Engineer: The target is a HEPN domain-containing protein from Thermoproteaceae.

Target sequence: MHIKWLERHTRHFQQALAAFETGDEAAACYNAYVSIEALIKGALGFDPYGEVHNVKRLPALVREAFRGQPPRDVEKCAYCLERQAFSGDGATCIKCAELISEAIYQLLGRG

Starting minibinder: MSEEERRRRENGNYSPEEEKILEHLARLKMTSAQVIFLSRRLREAIEEAERNGGSDDDIKEVNKVMAQLIEAIAKLAKAVTSLIKLLAEIA

Modelled complex:
Amino acid sequence: MHIKWLERHTRHFQQALAAFETGDEAAACYNAYVSIEALIKGALGFDPYGEVHNVKRLPALVREAFRGQPPRDVEKCAYCLERQAFSGDGATCIKCAELISEAIYQLLGRG
Amino acid sequence: MSEEERRRRENGNYSPEEEKILEHLARLKMTSAQVIFLSRRLREAIEEAERNGGSDDDIKEVNKVMAQLIEAIAKLAKAVTSLIKLLAEIA
């Protein structure tokens, strides 16, 4: 994938962890969501510098990455991140982001 | 490094092999960050249990975080093994 997606992905995940350490649950969940959105868009080959015309929500992006058949726990975590993006439980958001990212890394390693 | 190769990297145009290495490094960065994060959470859970005299709820939290940390360490080991395998294929 394009390096800018990897940079956005890793930066936002580290920001989610940092926000959680300071007790900012909303920022933790927001950054976890953005981290995974960047990873999936990179895996799908999106242009990091193009205009964003994709309005798909995270569960739809996850389904697209897995060709319509995501692992059940991965899809559940995508819905969890979407629901909690601005007001959720930071520990749950970080766990969901980690679970999704591991599944995406395995998918990228097959290619 | 040639000037042409430098220009490709500045425009984000890495070779397929370079892209795979960068993806593995991103995975290592993520799994390492998670291990460090869960290590801190485990320390905090143990300190809370000590403050409360080892209540059942605090001990359950310690065990939960410990299981999560063990799992994260296993994922880090898989990421390292995957990178070693990739580098061996390139060599």

Analyst: All structures and binding outcomes here are predicted by a model, not measured in experiments.

Engineer: What does E23Q/T31K do in the binder's second helix?

Analyst: It ranks far lower than the start. Gln23 keeps Glu23's contact with target Leu6 but loses its hydrogen bond to the target's Met1 backbone. Lys31 forms a salt bridge to target Glu102, which Thr31 only grazes, while the binder's Gln34 and Lys75 lose some packing.

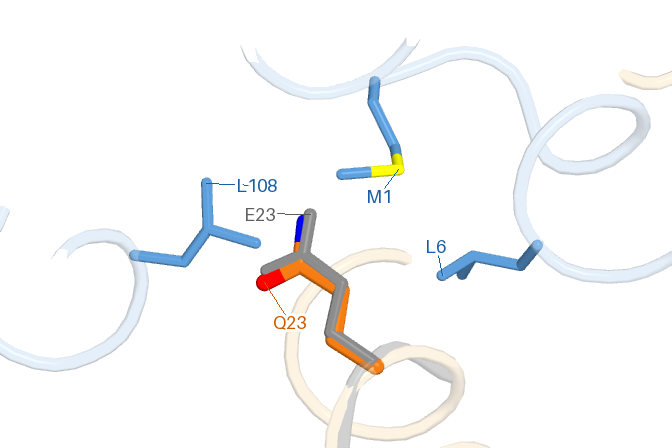
E23Q, with the old side chain gray, the new one orange, and target Met1, Leu6 and Leu108 blue. Only one of the repeated predictions is pictured each time, with dashes for its possible hydrogen bonds; the text counts only contacts that most of the models share.

Engineer: And K20D/R27H?

Analyst: This mutant ranks lower. Asp20 gains a backbone hydrogen bond with target Arg110. His27 still lies against target Tyr105, but Arg27's salt bridge to target Glu102 gives way to a hydrogen bond and packing. Either swap could be responsible.

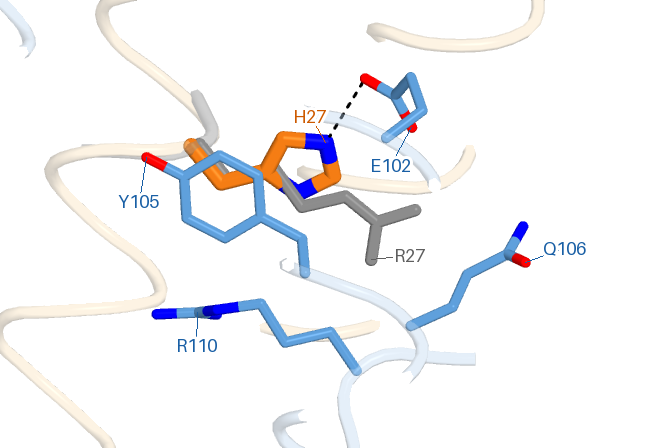
R27H beside target Glu102, Tyr105, Gln106 and Arg110.

Engineer: How about R27Y/Q34R?

Analyst: It ranks higher and becomes the running best. Tyr27 replaces arginine's salt bridge with a hydrogen bond to target Glu102, resting against both that residue and target Tyr105. Arg34 keeps glutamine's packing against target Glu98 and adds a salt bridge. A ring and a positive charge plausibly suit this aromatic, acidic patch, though their contributions can't be separated.

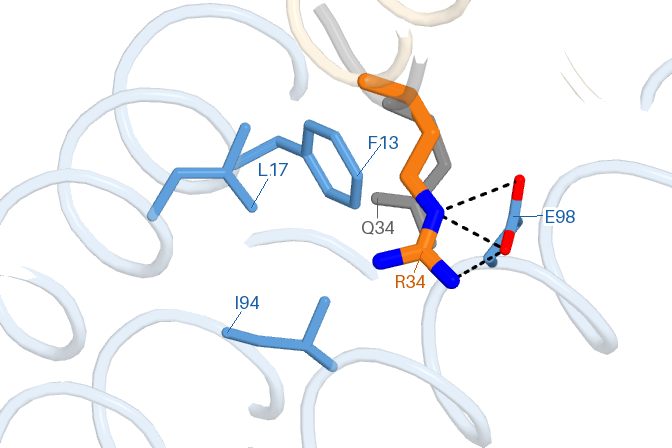
Q34R among target Phe13, Leu17, Ile94 and Glu98.

Engineer: What happens when M30F/A33S is added?

Analyst: The mutant ranks higher, so both swaps join the running best. Phe30 covers the target's Phe13, Ser101 and Tyr105, as methionine does, and also reaches its Glu98 and Glu102. Ala33 hardly meets the target, whereas Ser33 touches target Phe13 and hydrogen-bonds to target Gln14. The broader ring and the added hydroxyl may both improve the fit.

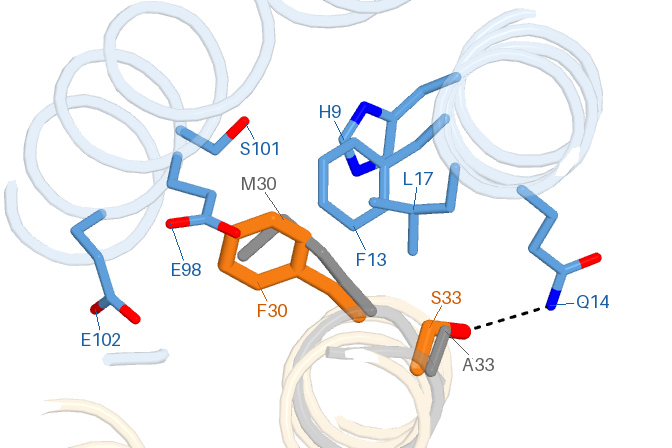
M30F/A33S with target residues including Phe13, Gln14, Glu98 and Glu102.

Engineer: What about E44K/I59L?

Analyst: The ranking is about level, so neither swap is kept. Lys44 makes a salt bridge to target Glu21 where Glu44 has no stable contact, yet brings no evident gain. Binder position 59, in the third helix, has no lasting target contact either way.

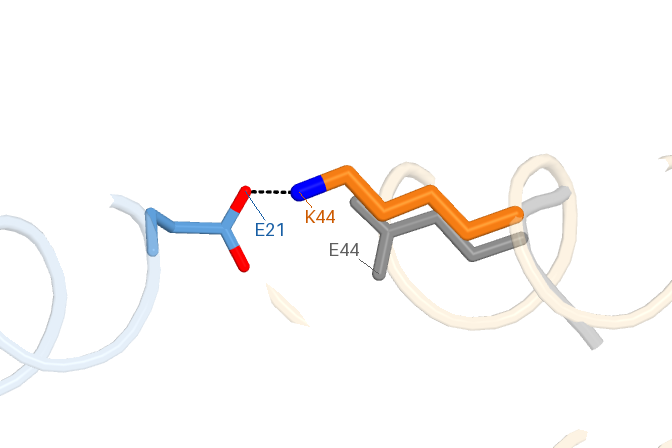
E44K beside target Glu21.

Engineer: And E23I/I70S?

Analyst: It ranks about the same, and the running best stands. Ile23 gives up glutamate's contacts with target Met1, Leu6 and Arg110, including a salt bridge to that arginine, and settles against target Tyr105 and Leu108. The new hydrophobic packing may offset the losses. Neither residue at binder position 70 engages the target.

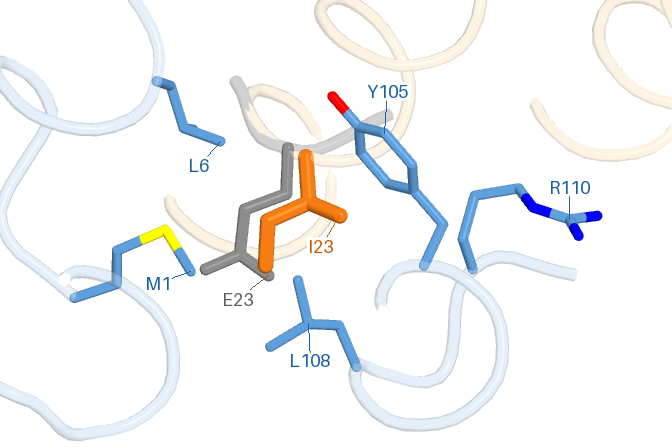
E23I with target Met1, Leu6, Tyr105, Leu108 and Arg110.

Engineer: How does A88K/E89K fare?

Analyst: Its rank is essentially unchanged, and it isn't kept. The swaps add positive charge near the end of the binder's third helix, which makes no steady target contact at these positions before or after.

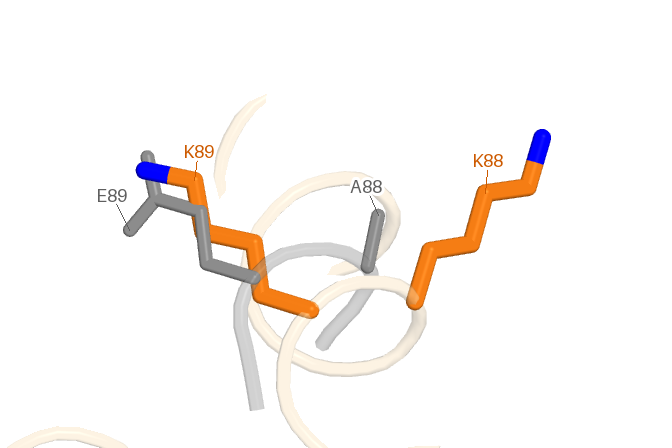
A88K/E89K, with no target residue near enough to draw.

Engineer: What does F37L/R41I do?

Analyst: It ranks far lower. Phe37 spans the target's Leu17, Phe20, Glu21 and Ile94, but leucine reaches only Phe20 among them. Ile41 also loses arginine's contact with target Phe20. Poorer coverage of this largely hydrophobic patch is a likely cause.

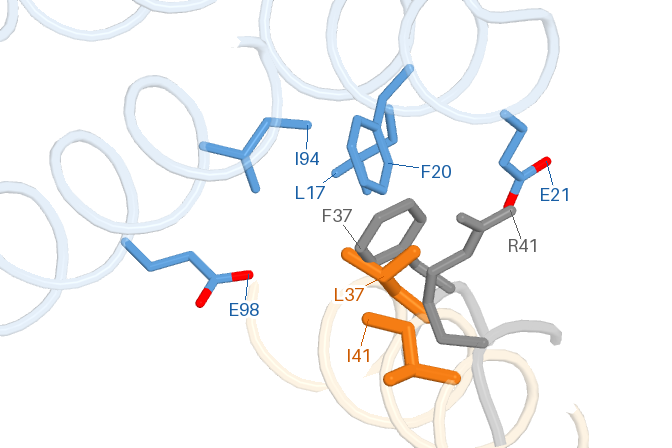
F37L/R41I facing target Leu17, Phe20, Glu21 and Ile94.

Engineer: And R34Q/R41Y?

Analyst: That ranks far lower, with no reliable placement of the binder, so the new contacts are unknown. In the running best, Arg34 pairs with target Glu98 and Glu102, and Arg41 leans on target Phe20. Neutral glutamine can't make those salt bridges, but the starting binder docks with Gln34, so that alone may not explain it.

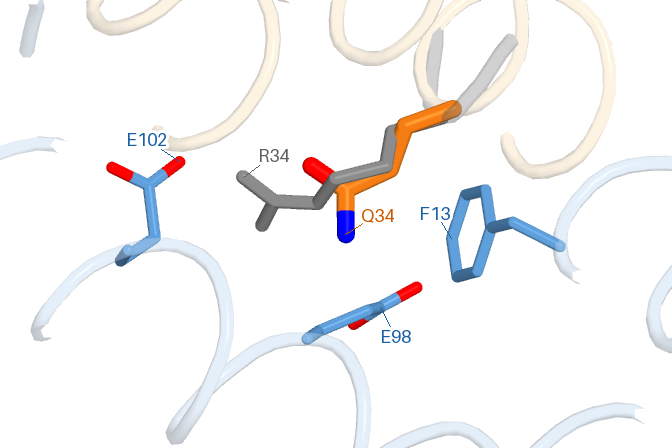
R34Q laid onto the earlier design's pose, with target Phe13, Glu98 and Glu102.

Engineer: What comes of E23Q/F37L?

Analyst: The mutant ranks far lower. Gln23 has a hydrogen bond to target Arg110 in place of the salt bridge, and no bond to the target's Met1 backbone. Of the phenylalanine's partners, Leu37 retains only target Leu17. Both swaps also appear in earlier mutants that fall steeply, but neither appears alone.

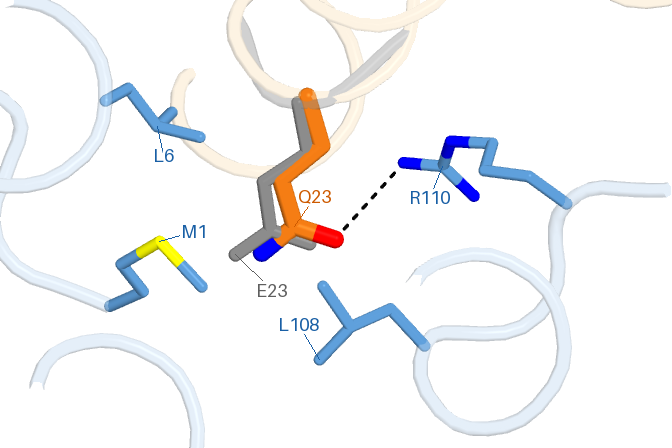
E23Q near target Met1, Leu6, Leu108 and Arg110.

Engineer: How about E23K/F37Y?

Analyst: It also ranks far lower. Lys23 reverses the charge that pairs with target Arg110 and touches only target Met1. Tyr37 holds the target's Leu17, Phe20 and Glu21 but loses its Ile94. Charge repulsion, a hydroxyl poorly suited to an oily patch, or both could be at work.

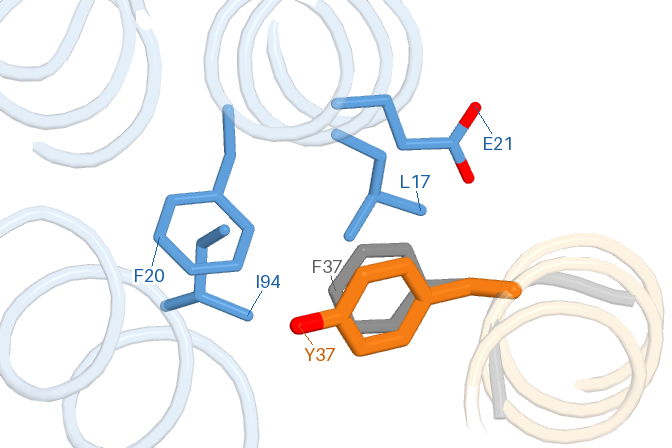
F37Y against target Leu17, Phe20, Glu21 and Ile94.

Engineer: And Y27N/F30R?

Analyst: This one ranks lower. Asn27 loses tyrosine's hydrogen bond to target Glu102 and bonds to the target's Arg110 backbone instead. Arg30 keeps much of phenylalanine's packing and adds salt bridges to target Glu98 and Glu102, but the binder's Ser33 and Arg34 come away from target Phe13. The extra charge pairs apparently don't make up for the rings.

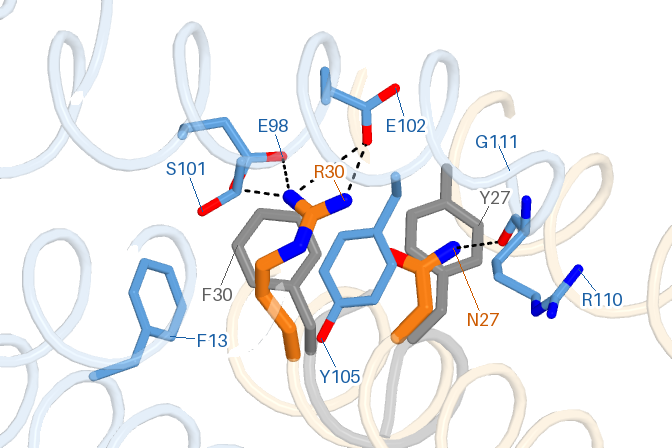
Y27N/F30R with target residues including Phe13, Glu98, Glu102, Tyr105 and Arg110.

Engineer: Where does E19P/A26Q land?

Analyst: Far lower in rank. Ala26 tucks against target Leu6 and Tyr105; the longer glutamine leaves that tyrosine, reaches target Glu7 and hydrogen-bonds to target Thr10. Pro19 loses glutamate's faint touch on target Met1, and binder Glu23 loses its bond there too. Crowding at position 26 or proline distorting the helix could explain the drop.

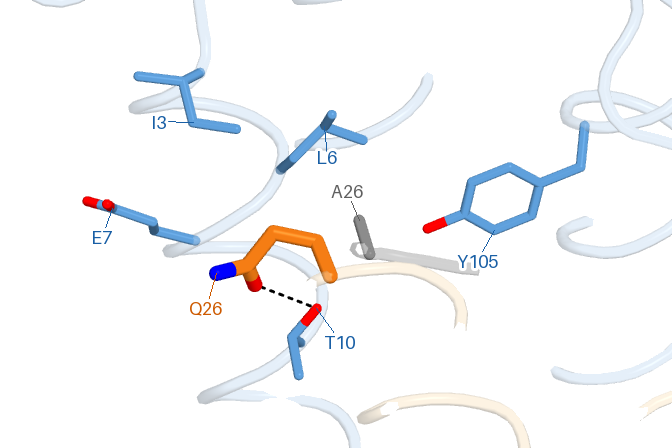
A26Q among target Ile3, Leu6, Glu7, Thr10 and Tyr105.

Engineer: What about E23K/F30S?

Analyst: It ranks far lower, and no trustworthy bound arrangement emerges. The swaps remove the acid paired with target Arg110 and the ring spanning target Phe13 and Tyr105. Serine is presumably too small to cover that surface, though there are no new contacts to confirm it.

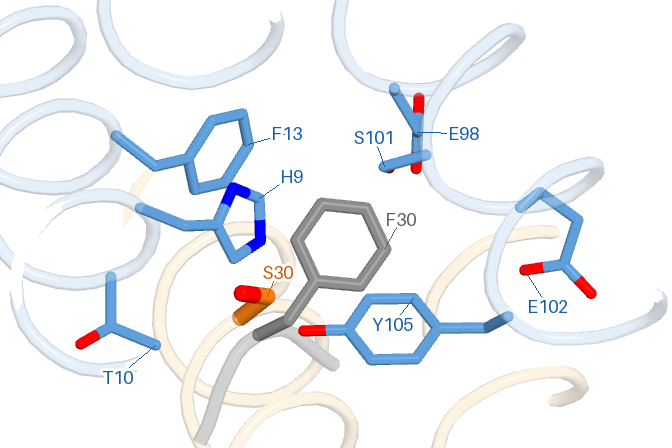
F30S with target residues including Phe13, Ser101 and Tyr105.

Engineer: And A26S/S33D?

Analyst: The mutant ranks lower and docks differently. Ser26 hydrogen-bonds to target Arg57, abandoning alanine's place by target Leu6 and Tyr105. Asp33 meets target Phe86, whereas serine sits by target Phe13 and Gln14. The original site may tolerate added polarity or charge poorly at these small residues.

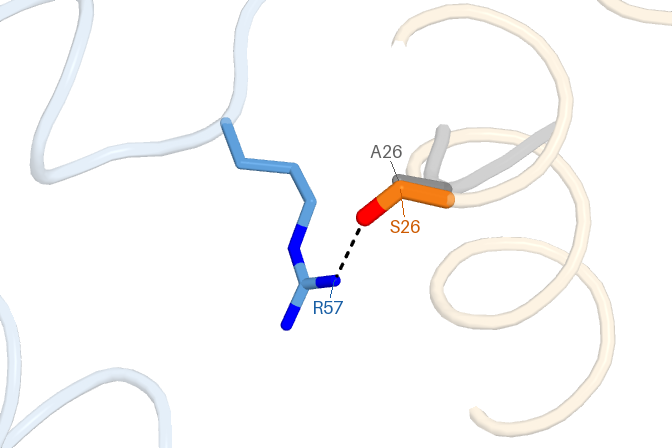
A26S near target Arg57, with the old binder laid onto the new pose.

Engineer: How does N11T/Y14L compare?

Analyst: It roughly ties with the running best, which stays. In the binder's first helix, Thr11 only brushes target His2, as asparagine does. In the following loop, Leu14 loses tyrosine's contact with target Ile3, suggesting that contact is dispensable.

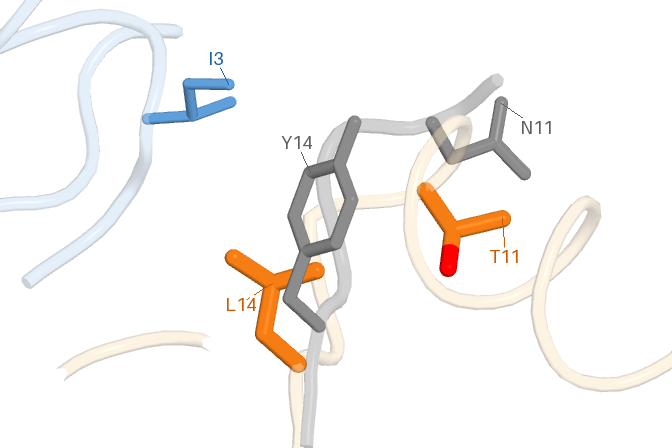
N11T/Y14L beside target Ile3.

Engineer: What does E23Y/K29R do?

Analyst: It ranks far lower. Tyr23 trades glutamate's partners for the target's Tyr105, Leu108 and Gly109, hydrogen-bonding to the backbone there, while the binder's Lys20 and His24 lose target Arg110. Arg29 rests on target Thr10 just as lysine does. Since Ile23 is tolerated in a similar spot, tyrosine's bulk may be disturbing the target's tail, but Arg29 can't be cleared.

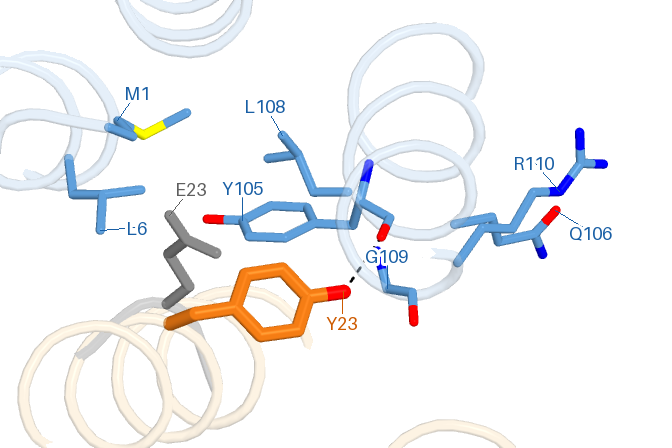
E23Y with target residues including Tyr105, Leu108, Gly109 and Arg110.

Engineer: And Y14F/F37V?

Analyst: That mutant ranks far lower. Phe14 preserves tyrosine's contact with target Ile3, while Val37 keeps target Leu17 but loses the target's Phe20, Glu21 and Ile94. Because binder position 14 tolerates leucine, the missing ring at 37 is the likelier cause.

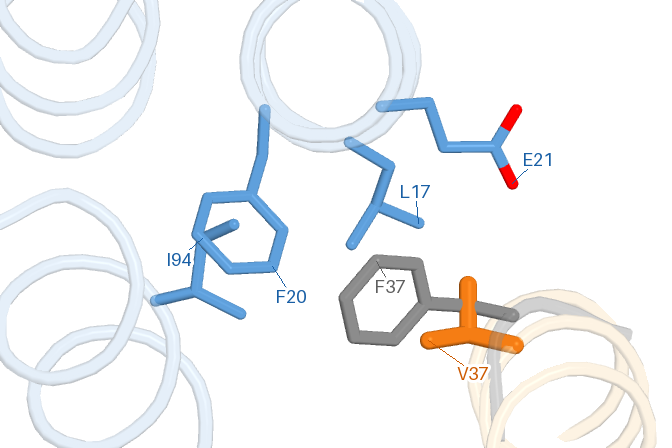
F37V facing target Leu17, Phe20, Glu21 and Ile94.

Engineer: Which design is best overall?

Analyst: The one carrying R27Y/M30F/A33S/Q34R. It ranks far higher than the start, and its interface is confidently predicted.

Final sequence: MSEEERRRRENGNYSPEEEKILEHLAYLKFTSSRVIFLSRRLREAIEEAERNGGSDDDIKEVNKVMAQLIEAIAKLAKAVTSLIKLLAEIA

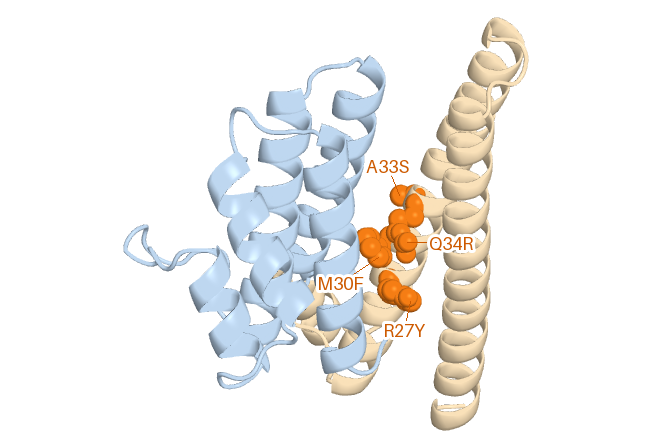
The whole final complex, with the target pale blue, the binder pale orange and the side chains that differ from the start as orange spheres.

Engineer: So what does this target want from a binder?

Analyst: The predictions favor an interface carried by the binder's second helix, with aromatic rings along one face. Tyr27 meets target Glu102 and Tyr105, Phe30 spans target Phe13 and Tyr105, and Phe37 covers the patch around target Leu17, Phe20 and Ile94. Between them, the favored residues are small: Ala26 against target Leu6, and Ser33 bonded to target Gln14.

They also favor well-placed charges, with Arg34 at target Glu98 and Glu102, and Glu23 at target Arg110, although isoleucine at binder position 23 does about as well through different contacts. A new salt bridge is no guarantee of a higher rank.

On the binder, the predictions argue against leucine, valine or tyrosine at 37; glutamine, lysine or tyrosine at 23; giving up the rings at 27 and 30; larger or more polar residues at 26 and 33; and proline at 19. Every mutant pairs two swaps, so these single-position preferences remain inferences, with the most consistent support for keeping Phe37.